Q: The target is a plastocyanin-like domain-containing protein from Sordariomyceta fungi, possibly just one domain of it.

Target sequence: MYASKVFTLLAAAVASVSAFPAGTPTVGNTVGTRTYLTGVTHSVVVGRGGLHFDPENVVAEVGDVIEWHFTAANHSLAQSDFAHPCKPLADGTGFFAGFNFVTAEGQNPNVYQITVVDNSPIWYYCPQTKGNHCQVGQMVGVINQNFDSDKTLANHKLLAAGTGVSIVPPTIQGGKVGGYQRANPNPLSGF

Starting minibinder, 87 residues: MSLREKAKKLAKKSQKIFQKVNESKEEEIDKETEKKLKELFKEIEEFKKELKKASDEELEEVIEELKNIPNVSFLLNLVEKFKKARR

Predicted complex (target, then binder):
């Protein structure tokens, strides 16, 4: 079954990259094909300099990729809702990257990636319970925060500070955003 | 009301509301708790405005008060950030 290629934005992206033939646009990224440019990749560094994501707030369009680069020591990612940071989504549909990114120094050779599938905010946290990264460090992040709402990253951090020990999701999974681990294709991004 | 007394009241209110939110298991918390949480967020923002105007002595009084209240490290950390920013 064909997934609808909502990424036919290749035609829309052509308007921003006028130097190439119609149908093969390139937008300042990597070599060669508009399908590789179906979305911008946003890099987030995990754990550098402390218990935080860098950046903590990402604005992304549908089809964009969020790519997490892991540093020391043992961080991960899990999806939450706004009101319950440090806990997985109650309906079990959220992503969880697993604790597969143990890093002694520099960055892990693997990254975790998700694809933005709609404009809804995506709240997430580090579920590492040793040192209770989410509650103690407020190690949380957001993609597409609604700035017209009081459901802000600042308020999410306040809620995280008021929560208990982080809950590790029971199942490693990609969730609705198709999260998966891969070899790091962008070792200089964010570094 | 002194800044110290406002901080104590805010800390106690935060403890109660966060406990109730943490006891919730559904993504949607009940309407009454949601309303109280929104009010708490507004009160914290107003408190930040008062911290900006506070003297160093007032900030130390707030820090001393909050140290005696369990489980309010987020609010203590907030006040210490304002003090650190002044050097």
């Amino acid at each position: 079954m064909y997934a609808s290629k909502v990424f036919t934005l290749l035609a829309a992206a052509v308007a921003s990259v006028s130097a190439f033939p119609a149908g093969t646009p390139t937008v300042g990224n990597t070599v060669g094909t508009r399908t590789y440019l179906t979305g911008v990749t946003h890099s987030v560094v995990v754990g550098r300099g402390g218990l935080h994501f860098d950046p903590e707030n990402v604005v992304a369009e549908v089809g964009d990729v969020i790519e997490w680069h892991f540093t020391a020591a043992n961080h991960s990612l899990a999806q939450s809702d706004f009101a319950h940071p440090c806990k997985p989504l109650a309906d079990g549909t959220g992503f969880f990257a697993g604790f597969n990114f143990v890093t002694a120094e520099g960055q892990n050779p693997n990254v975790y990636q998700i694809t933005v599938v709609d404009n809804s905010p995506i709240w997430y946290y580090c579920p590492q319970t040793k040192g209770n990264h989410c509650q103690v460090g407020q190690m949380v992040g957001v993609i597409n925060q609604n700035f017209d709402s009081d459901k802000t990253l600042a308020n999410h951090k306040l809620l995280a500070a008021g929560t208990g020990v982080s809950i590790v999701p029971p199942t490693i999974q990609g969730g609705k955003v198709g999260g998966y681990q891969r070899a790091n294709p962008n070792p200089l991004s964010g570094f | 009301m002194s800044l110290r007394e406002k901080a104590k009241k805010l800390a106690k209110k935060s403890q109660k509301i966060f406990q109730k939110v943490n006891e919730s298991k559904e993504e949607e918390i009940d309407k009454e708790t949601e309303k109280k949480l929104k009010e708490l967020f507004k009160e914290i923002e107003e408190f930040k405005k008062e911290l900006k105007k506070a003297s160093d002595e007032e900030l130390e009084e707030v820090i001393e008060e909050l140290k005696n209240i369990p489980n309010v490290s987020f609010l203590l950390n907030l006040v210490e950030k304002f003090k650190k920013a002044r050097r």

What is the site like?

A: On the target, a helix presents Asn155, Leu158, Leu159, Ala161 and Gly162, while loops contribute Asp81 through His84, Lys87, Ala90, Asp150, Lys151 and Thr163. All structures and binding effects here are computed, not measured.

Q: Call the best binder so far the baseline. Suppose it takes p.Glu27Ala and p.Lys36Glu. Is that an upgrade?

A: Yes, a predicted upgrade, and the new baseline. Binder loop residue 27 still rests against target Asp81, but without the like charge. Relieved repulsion is a plausible cause, though the change at position 36 in helix 2, which has no steady target contact, may contribute.

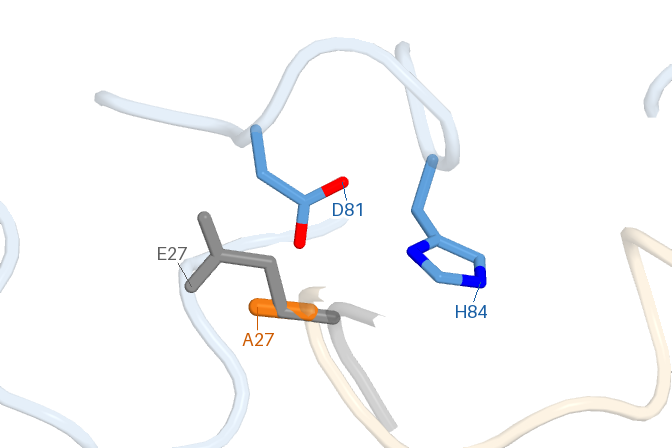
p.Glu27Ala near target Asp81 and His84, with the old side chain gray, the new orange and target residues blue. These views use one predicted model apiece and draw its polar contacts as dashes; the text follows the consensus of the predictions, so the two can differ.

Q: How does p.Val79Lys compare with the baseline?

A: Its predicted affinity falls far short, with no reliable placement on the target. Binder Val79 in helix 4 has no steady target contact, so the charge may disrupt the binder's own fold.

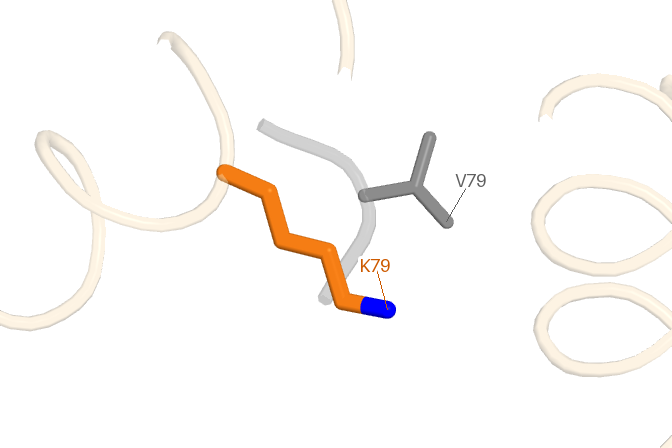
p.Val79Lys overlaid on the earlier pose, with no target residue close enough to draw.

Q: What would you expect p.Val21Ile to do to binding?

A: Probably weaken it. Binder Val21 in helix 1 meets target Ala83 and forms a backbone hydrogen bond to His84. Isoleucine only grazes them, and binder Ser24 loses its bond to target His84, suggesting the extra bulk fits poorly.

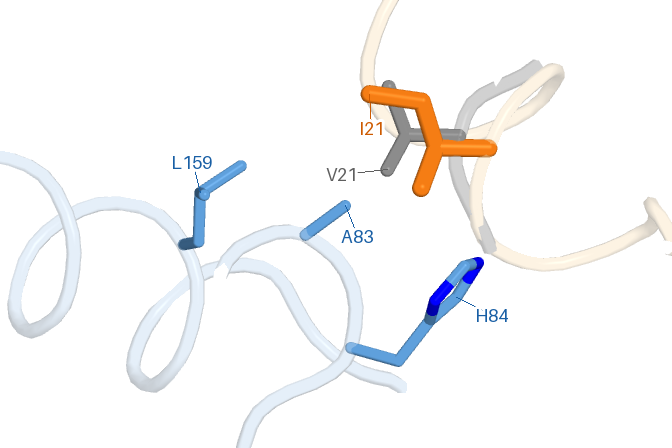
p.Val21Ile beside target Ala83, His84 and Leu159.

Q: With p.Leu37Met, would the binder hold on more firmly?

A: No, less firmly, by prediction. Either side chain reaches target Leu159 from helix 2. Binder Asn22 gains a hydrogen bond to target Thr163, while binder Ala27 leaves target Asp81; that trade doesn't clearly explain the loss.

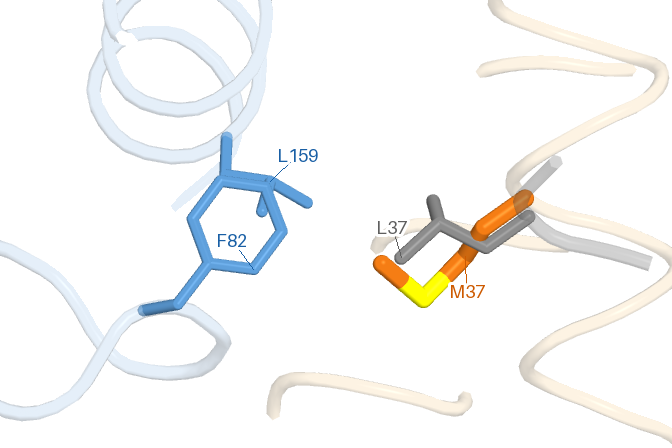
p.Leu37Met beside target Phe82 and Leu159.

Q: Is the mutant with p.Asn22Tyr, p.Ser24His, p.Glu26Asn and p.Phe41Thr predicted to bind more strongly?

A: No, far more weakly, and its placement is uncertain. In the baseline, binder Asn22 hydrogen-bonds to target Lys87 and Gly162, and binder Ser24 and Glu26 adjoin target His84. Binder Phe41 in helix 2 covers target Phe82, Asn155, Leu158 and Leu159, so losing its ring is one suspect.

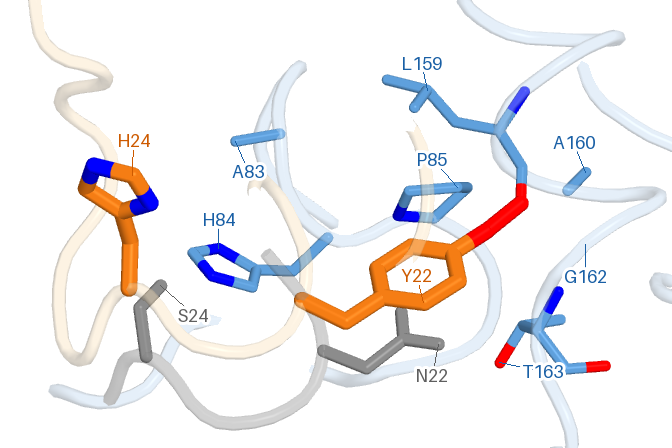
p.Asn22Tyr and p.Ser24His near target His84, Gly162 and Thr163.

Q: Would swapping in p.Leu37Val and p.Ile44Ser be an upgrade?

A: No, a predicted downgrade, without a dependable bound structure. Binder Leu37 and Ile44 cover target Leu159 and Leu158 respectively; shorter or polar replacements probably shield those leucines poorly.

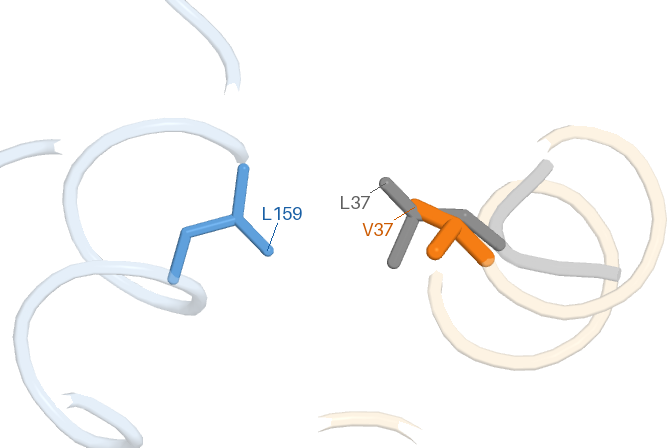
p.Leu37Val beside target Leu159.

Q: How does p.Asn22Gln with p.Ala27Thr compare in affinity?

A: It is predicted to fall short. Glutamine keeps asparagine's contacts, but threonine meets target Ala90 instead of Asp81. Binder Ser24 and Phe41 also lose their respective links to target His84 and Leu158, hinting at a shifted fit.

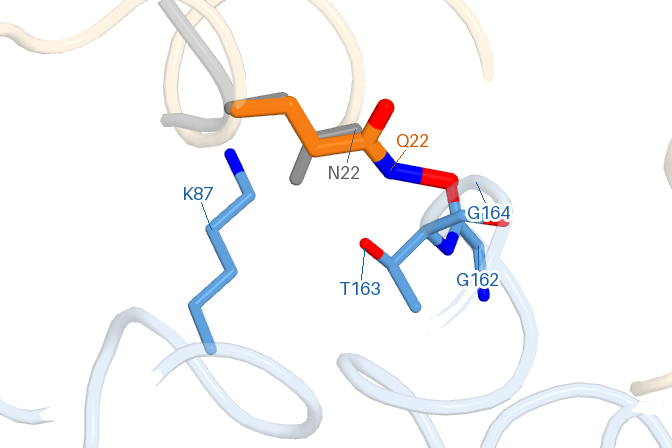
p.Asn22Gln near target Lys87, Gly162 and Thr163.

Q: What should p.Phe18Arg with p.Lys38His do to binding?

A: It is expected to weaken greatly, leaving no trustworthy pose. Binder Phe18 in helix 1 lies on target Leu159 and Gly162, and binder Lys38 in helix 2 on target Asp150. Adding charge at the nonpolar patch or removing it beside the aspartate could hurt.

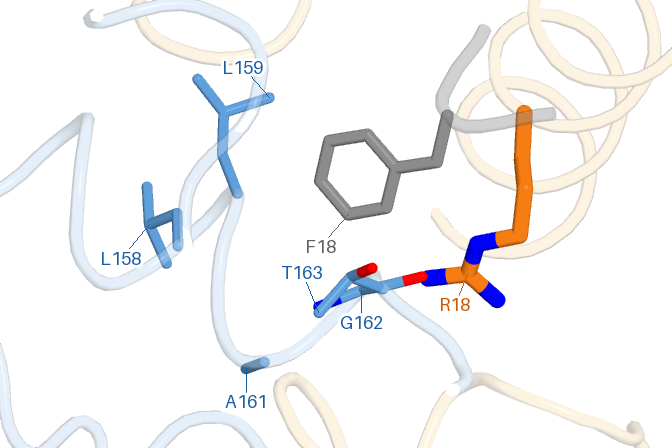
p.Phe18Arg overlaid on the earlier pose, near target Leu158, Leu159 and Gly162.

Q: Would p.Ile29Leu give a firmer hold?

A: Yes, much firmer in the prediction, and it becomes the baseline. Binder loop residue Ile29 only brushes target Ala83 and His84, whereas leucine settles against Ala83. Branching farther from the backbone may improve the fit.

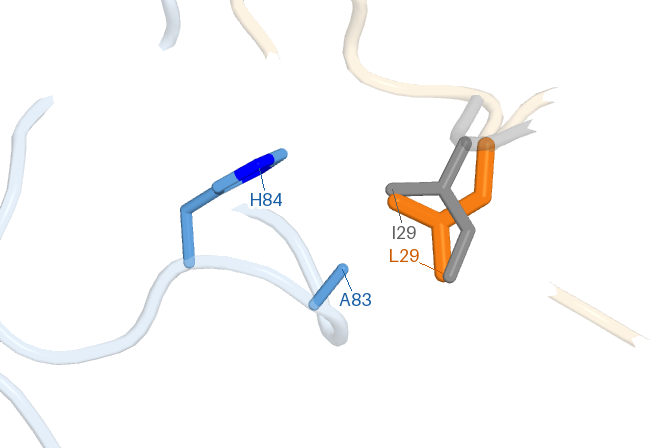
p.Ile29Leu beside target Ala83 and His84.

Q: Are p.Ser2Thr, p.Ile17Val, p.Lys31Pro and p.Leu78Met together predicted to strengthen binding?

A: Yes, it appears stronger, and all four join the baseline. None of the old residues steadily touches the target, and binder Met78 in helix 4 merely skims target Leu158. The contacts don't explain the gain.

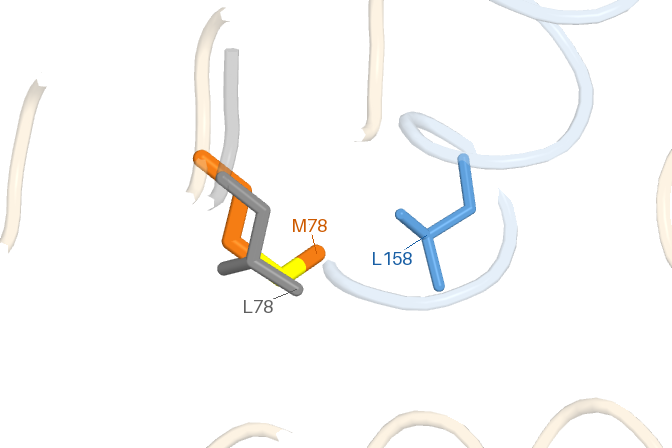
p.Leu78Met beside target Leu158.

Q: Suppose p.Phe41Leu goes in alone. Is that an upgrade?

A: No, a large predicted downgrade. The new side chain keeps target Asn155 but loses Phe82, Leu158 and Leu159. Being hydrophobic seems insufficient without the ring's breadth.

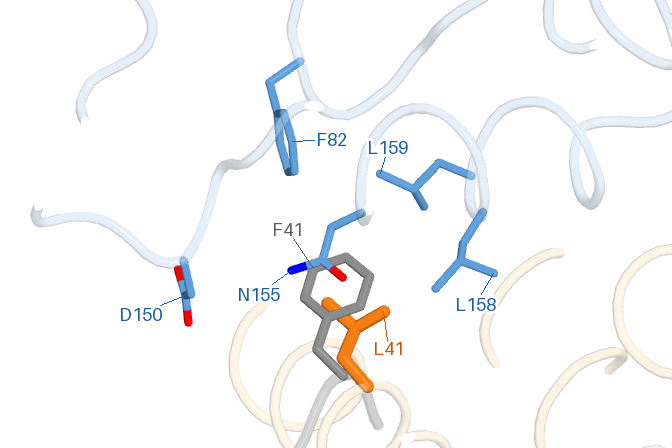
p.Phe41Leu among target Phe82, Asn155, Leu158 and Leu159.

Q: How does p.Asn22Phe with p.Ser24Lys compare?

A: Its predicted affinity closely matches the baseline, which stays. Binder Asn22 by now only grazes the target, while phenylalanine lies against target Leu159, Gly162 and Thr163. Binder loop position 24 keeps its backbone hydrogen bond to target His84 but loses a second bond, perhaps cancelling any gain.

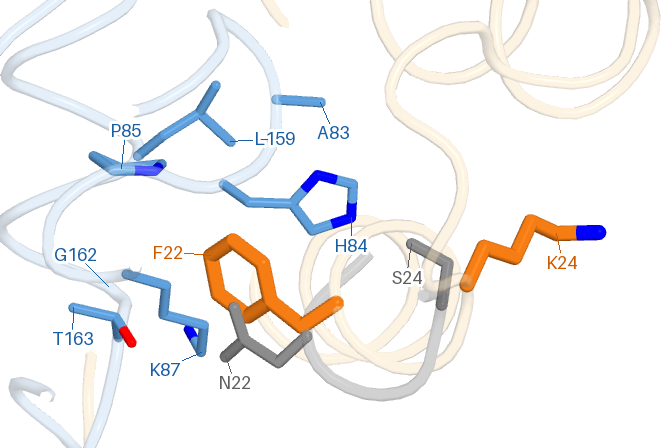
p.Asn22Phe and p.Ser24Lys near target His84, Leu159, Gly162 and Thr163.

Q: What do you expect from p.Phe18Ser, p.Ala27Thr, p.Leu29Glu and p.Phe41Leu?

A: Probably much weaker binding, with no clear docking position. The change at 41 is already costly alone, and polar replacements may also spoil packing against target Ala83, Leu159 and Gly162.

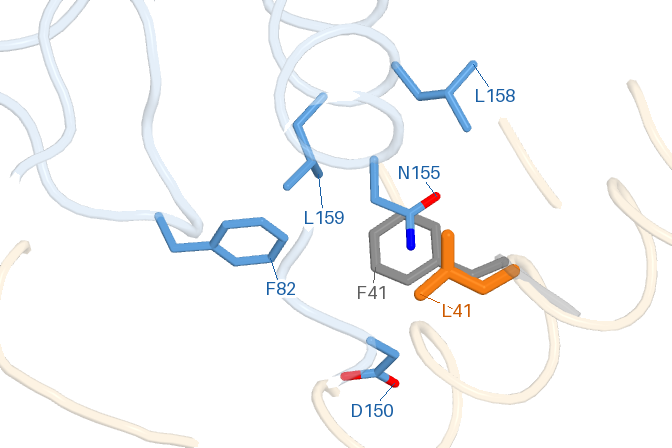
p.Phe41Leu overlaid on the earlier pose, near target Phe82, Asn155, Leu158 and Leu159.

Q: Would p.Phe18Leu with p.Lys25Asn grip more firmly?

A: No, the modelled grip loosens. Binder Leu18 scarcely reaches target Leu159 and Gly162, while loop position 25 stays marginal near target His84 and Ala90. Reduced packing at 18 may be responsible, but isn't isolated.

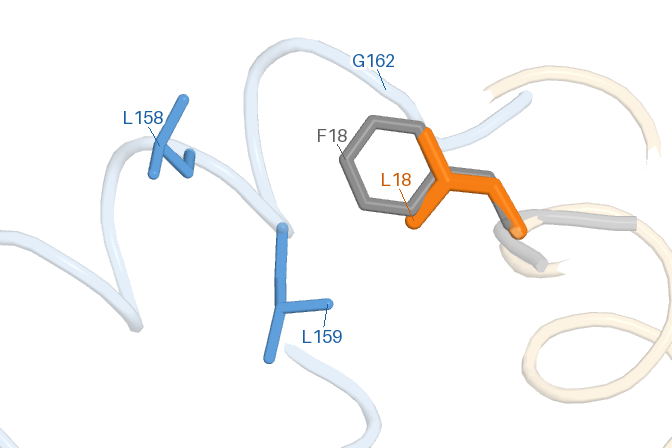
p.Phe18Leu beside target Leu158, Leu159 and Gly162.

Q: Is the mutant with p.Asn22Leu, p.Ser24Met, p.Glu26Asp and p.Glu34Asp predicted to bind more strongly?

A: No, it appears comparable, so the baseline stays. Binder position 34 in helix 2 loses its salt bridge to target Lys151. At target His84, binder Met24 keeps only the backbone bond and Asp26 remains peripheral. Binder Leu22 leaning on target Thr163 may compensate.

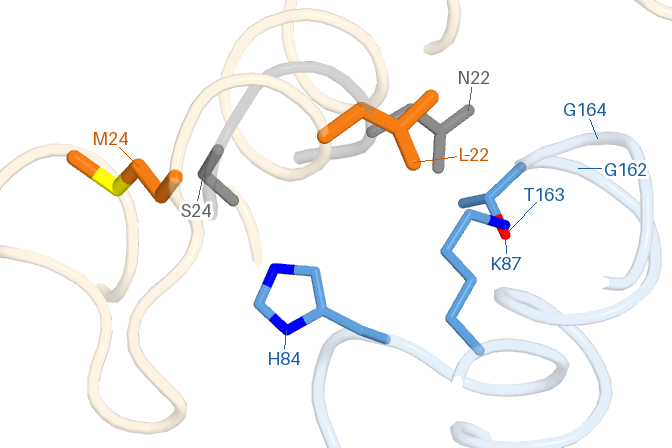
p.Asn22Leu and p.Ser24Met near target His84, Lys87 and Thr163.

Q: Would p.Phe18Glu, p.Val21Ala, p.Asn22Val and p.Leu37Ala make an upgrade?

A: No, a steep predicted downgrade, with the binding mode unresolved. Together they probably strip too much nonpolar surface from around target Ala83, Leu159 and Gly162.

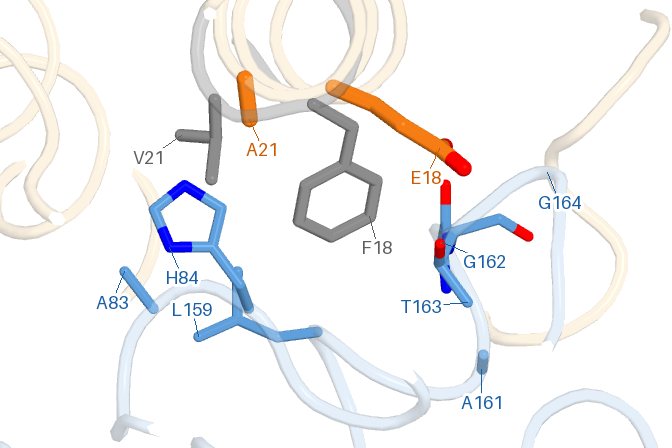
p.Phe18Glu and p.Val21Ala overlaid on the earlier pose, near target Ala83, His84, Leu159 and Gly162.

Q: How does p.Phe18Gln compare in affinity?

A: It is predicted to be about level, and isn't kept. Glutamine preserves contact with target Leu159 and Gly162, so a ring seems optional here. Elsewhere, binder Lys38 trades packing for a salt bridge with target Asp150, and binder Phe41 loses target Leu158.

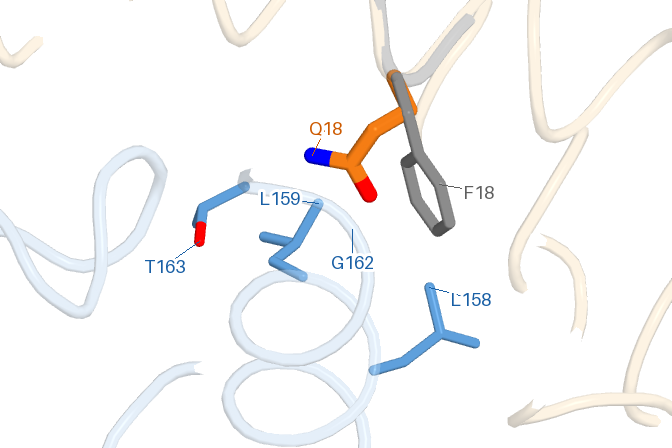
p.Phe18Gln near target Leu159, Gly162 and Thr163.

Q: What would you expect p.Ala27Leu to do to binding?

A: Probably weaken it. Leucine keeps target Asp81 and adds Leu89 and Asp91, but a larger greasy group may deprive those aspartates of water. More contact need not help.

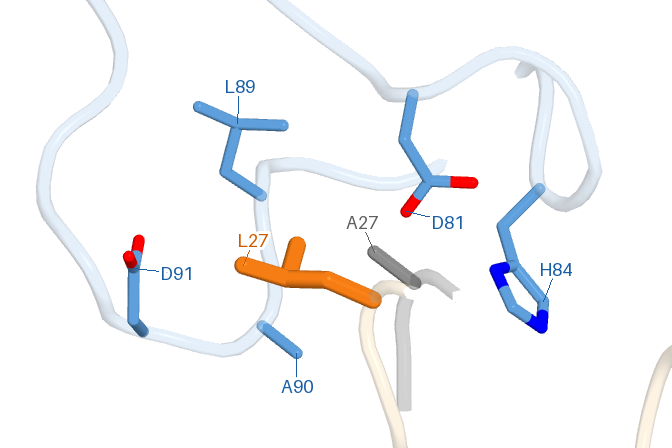
p.Ala27Leu among target Asp81, Leu89 and Asp91.

Q: Which design is best overall?

A: The one carrying p.Ser2Thr, p.Ile17Val, p.Glu27Ala, p.Ile29Leu, p.Lys31Pro, p.Lys36Glu and p.Leu78Met. It is predicted to bind far better than the start, with a confidently modelled interface.

Its sequence: MTLREKAKKLAKKSQKVFQKVNESKEAELDPETEKELKELFKEIEEFKKELKKASDEELEEVIEELKNIPNVSFLLNMVEKFKKARR

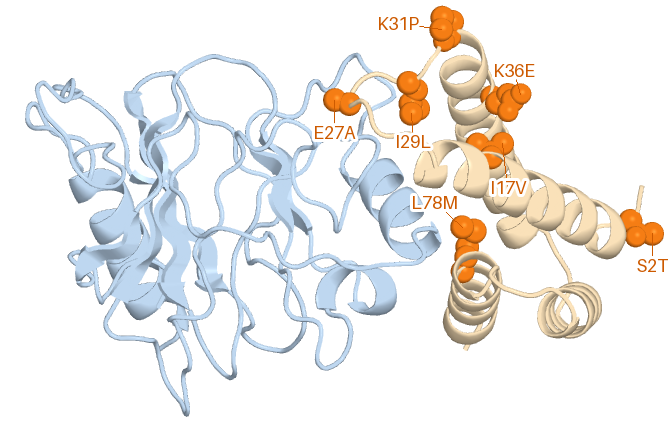
The final complex, with the target pale blue, the binder pale orange and changed side chains as orange spheres.

Q: So what does this target want from a binder?

A: The predictions favor nonpolar cover over target Phe82, Leu158 and Leu159, centered on the binder's aromatic Phe41 and supported by Leu37, Ile44 and Phe74. Binder position 18 should reach target Leu159 and Gly162, as phenylalanine and glutamine do.

Along the target loop, they favor binder Val21 and Leu29 over isoleucine against target Ala83, backbone hydrogen bonds to target His84, and a small, uncharged binder residue 27 beside target Asp81. Binder positions 22, 24 and 34 tolerate some combined changes.

They argue against shrinking binder Phe41, placing bulk or probably negative charge at 27, putting lysine at 79, or removing several hydrophobic contacts at once.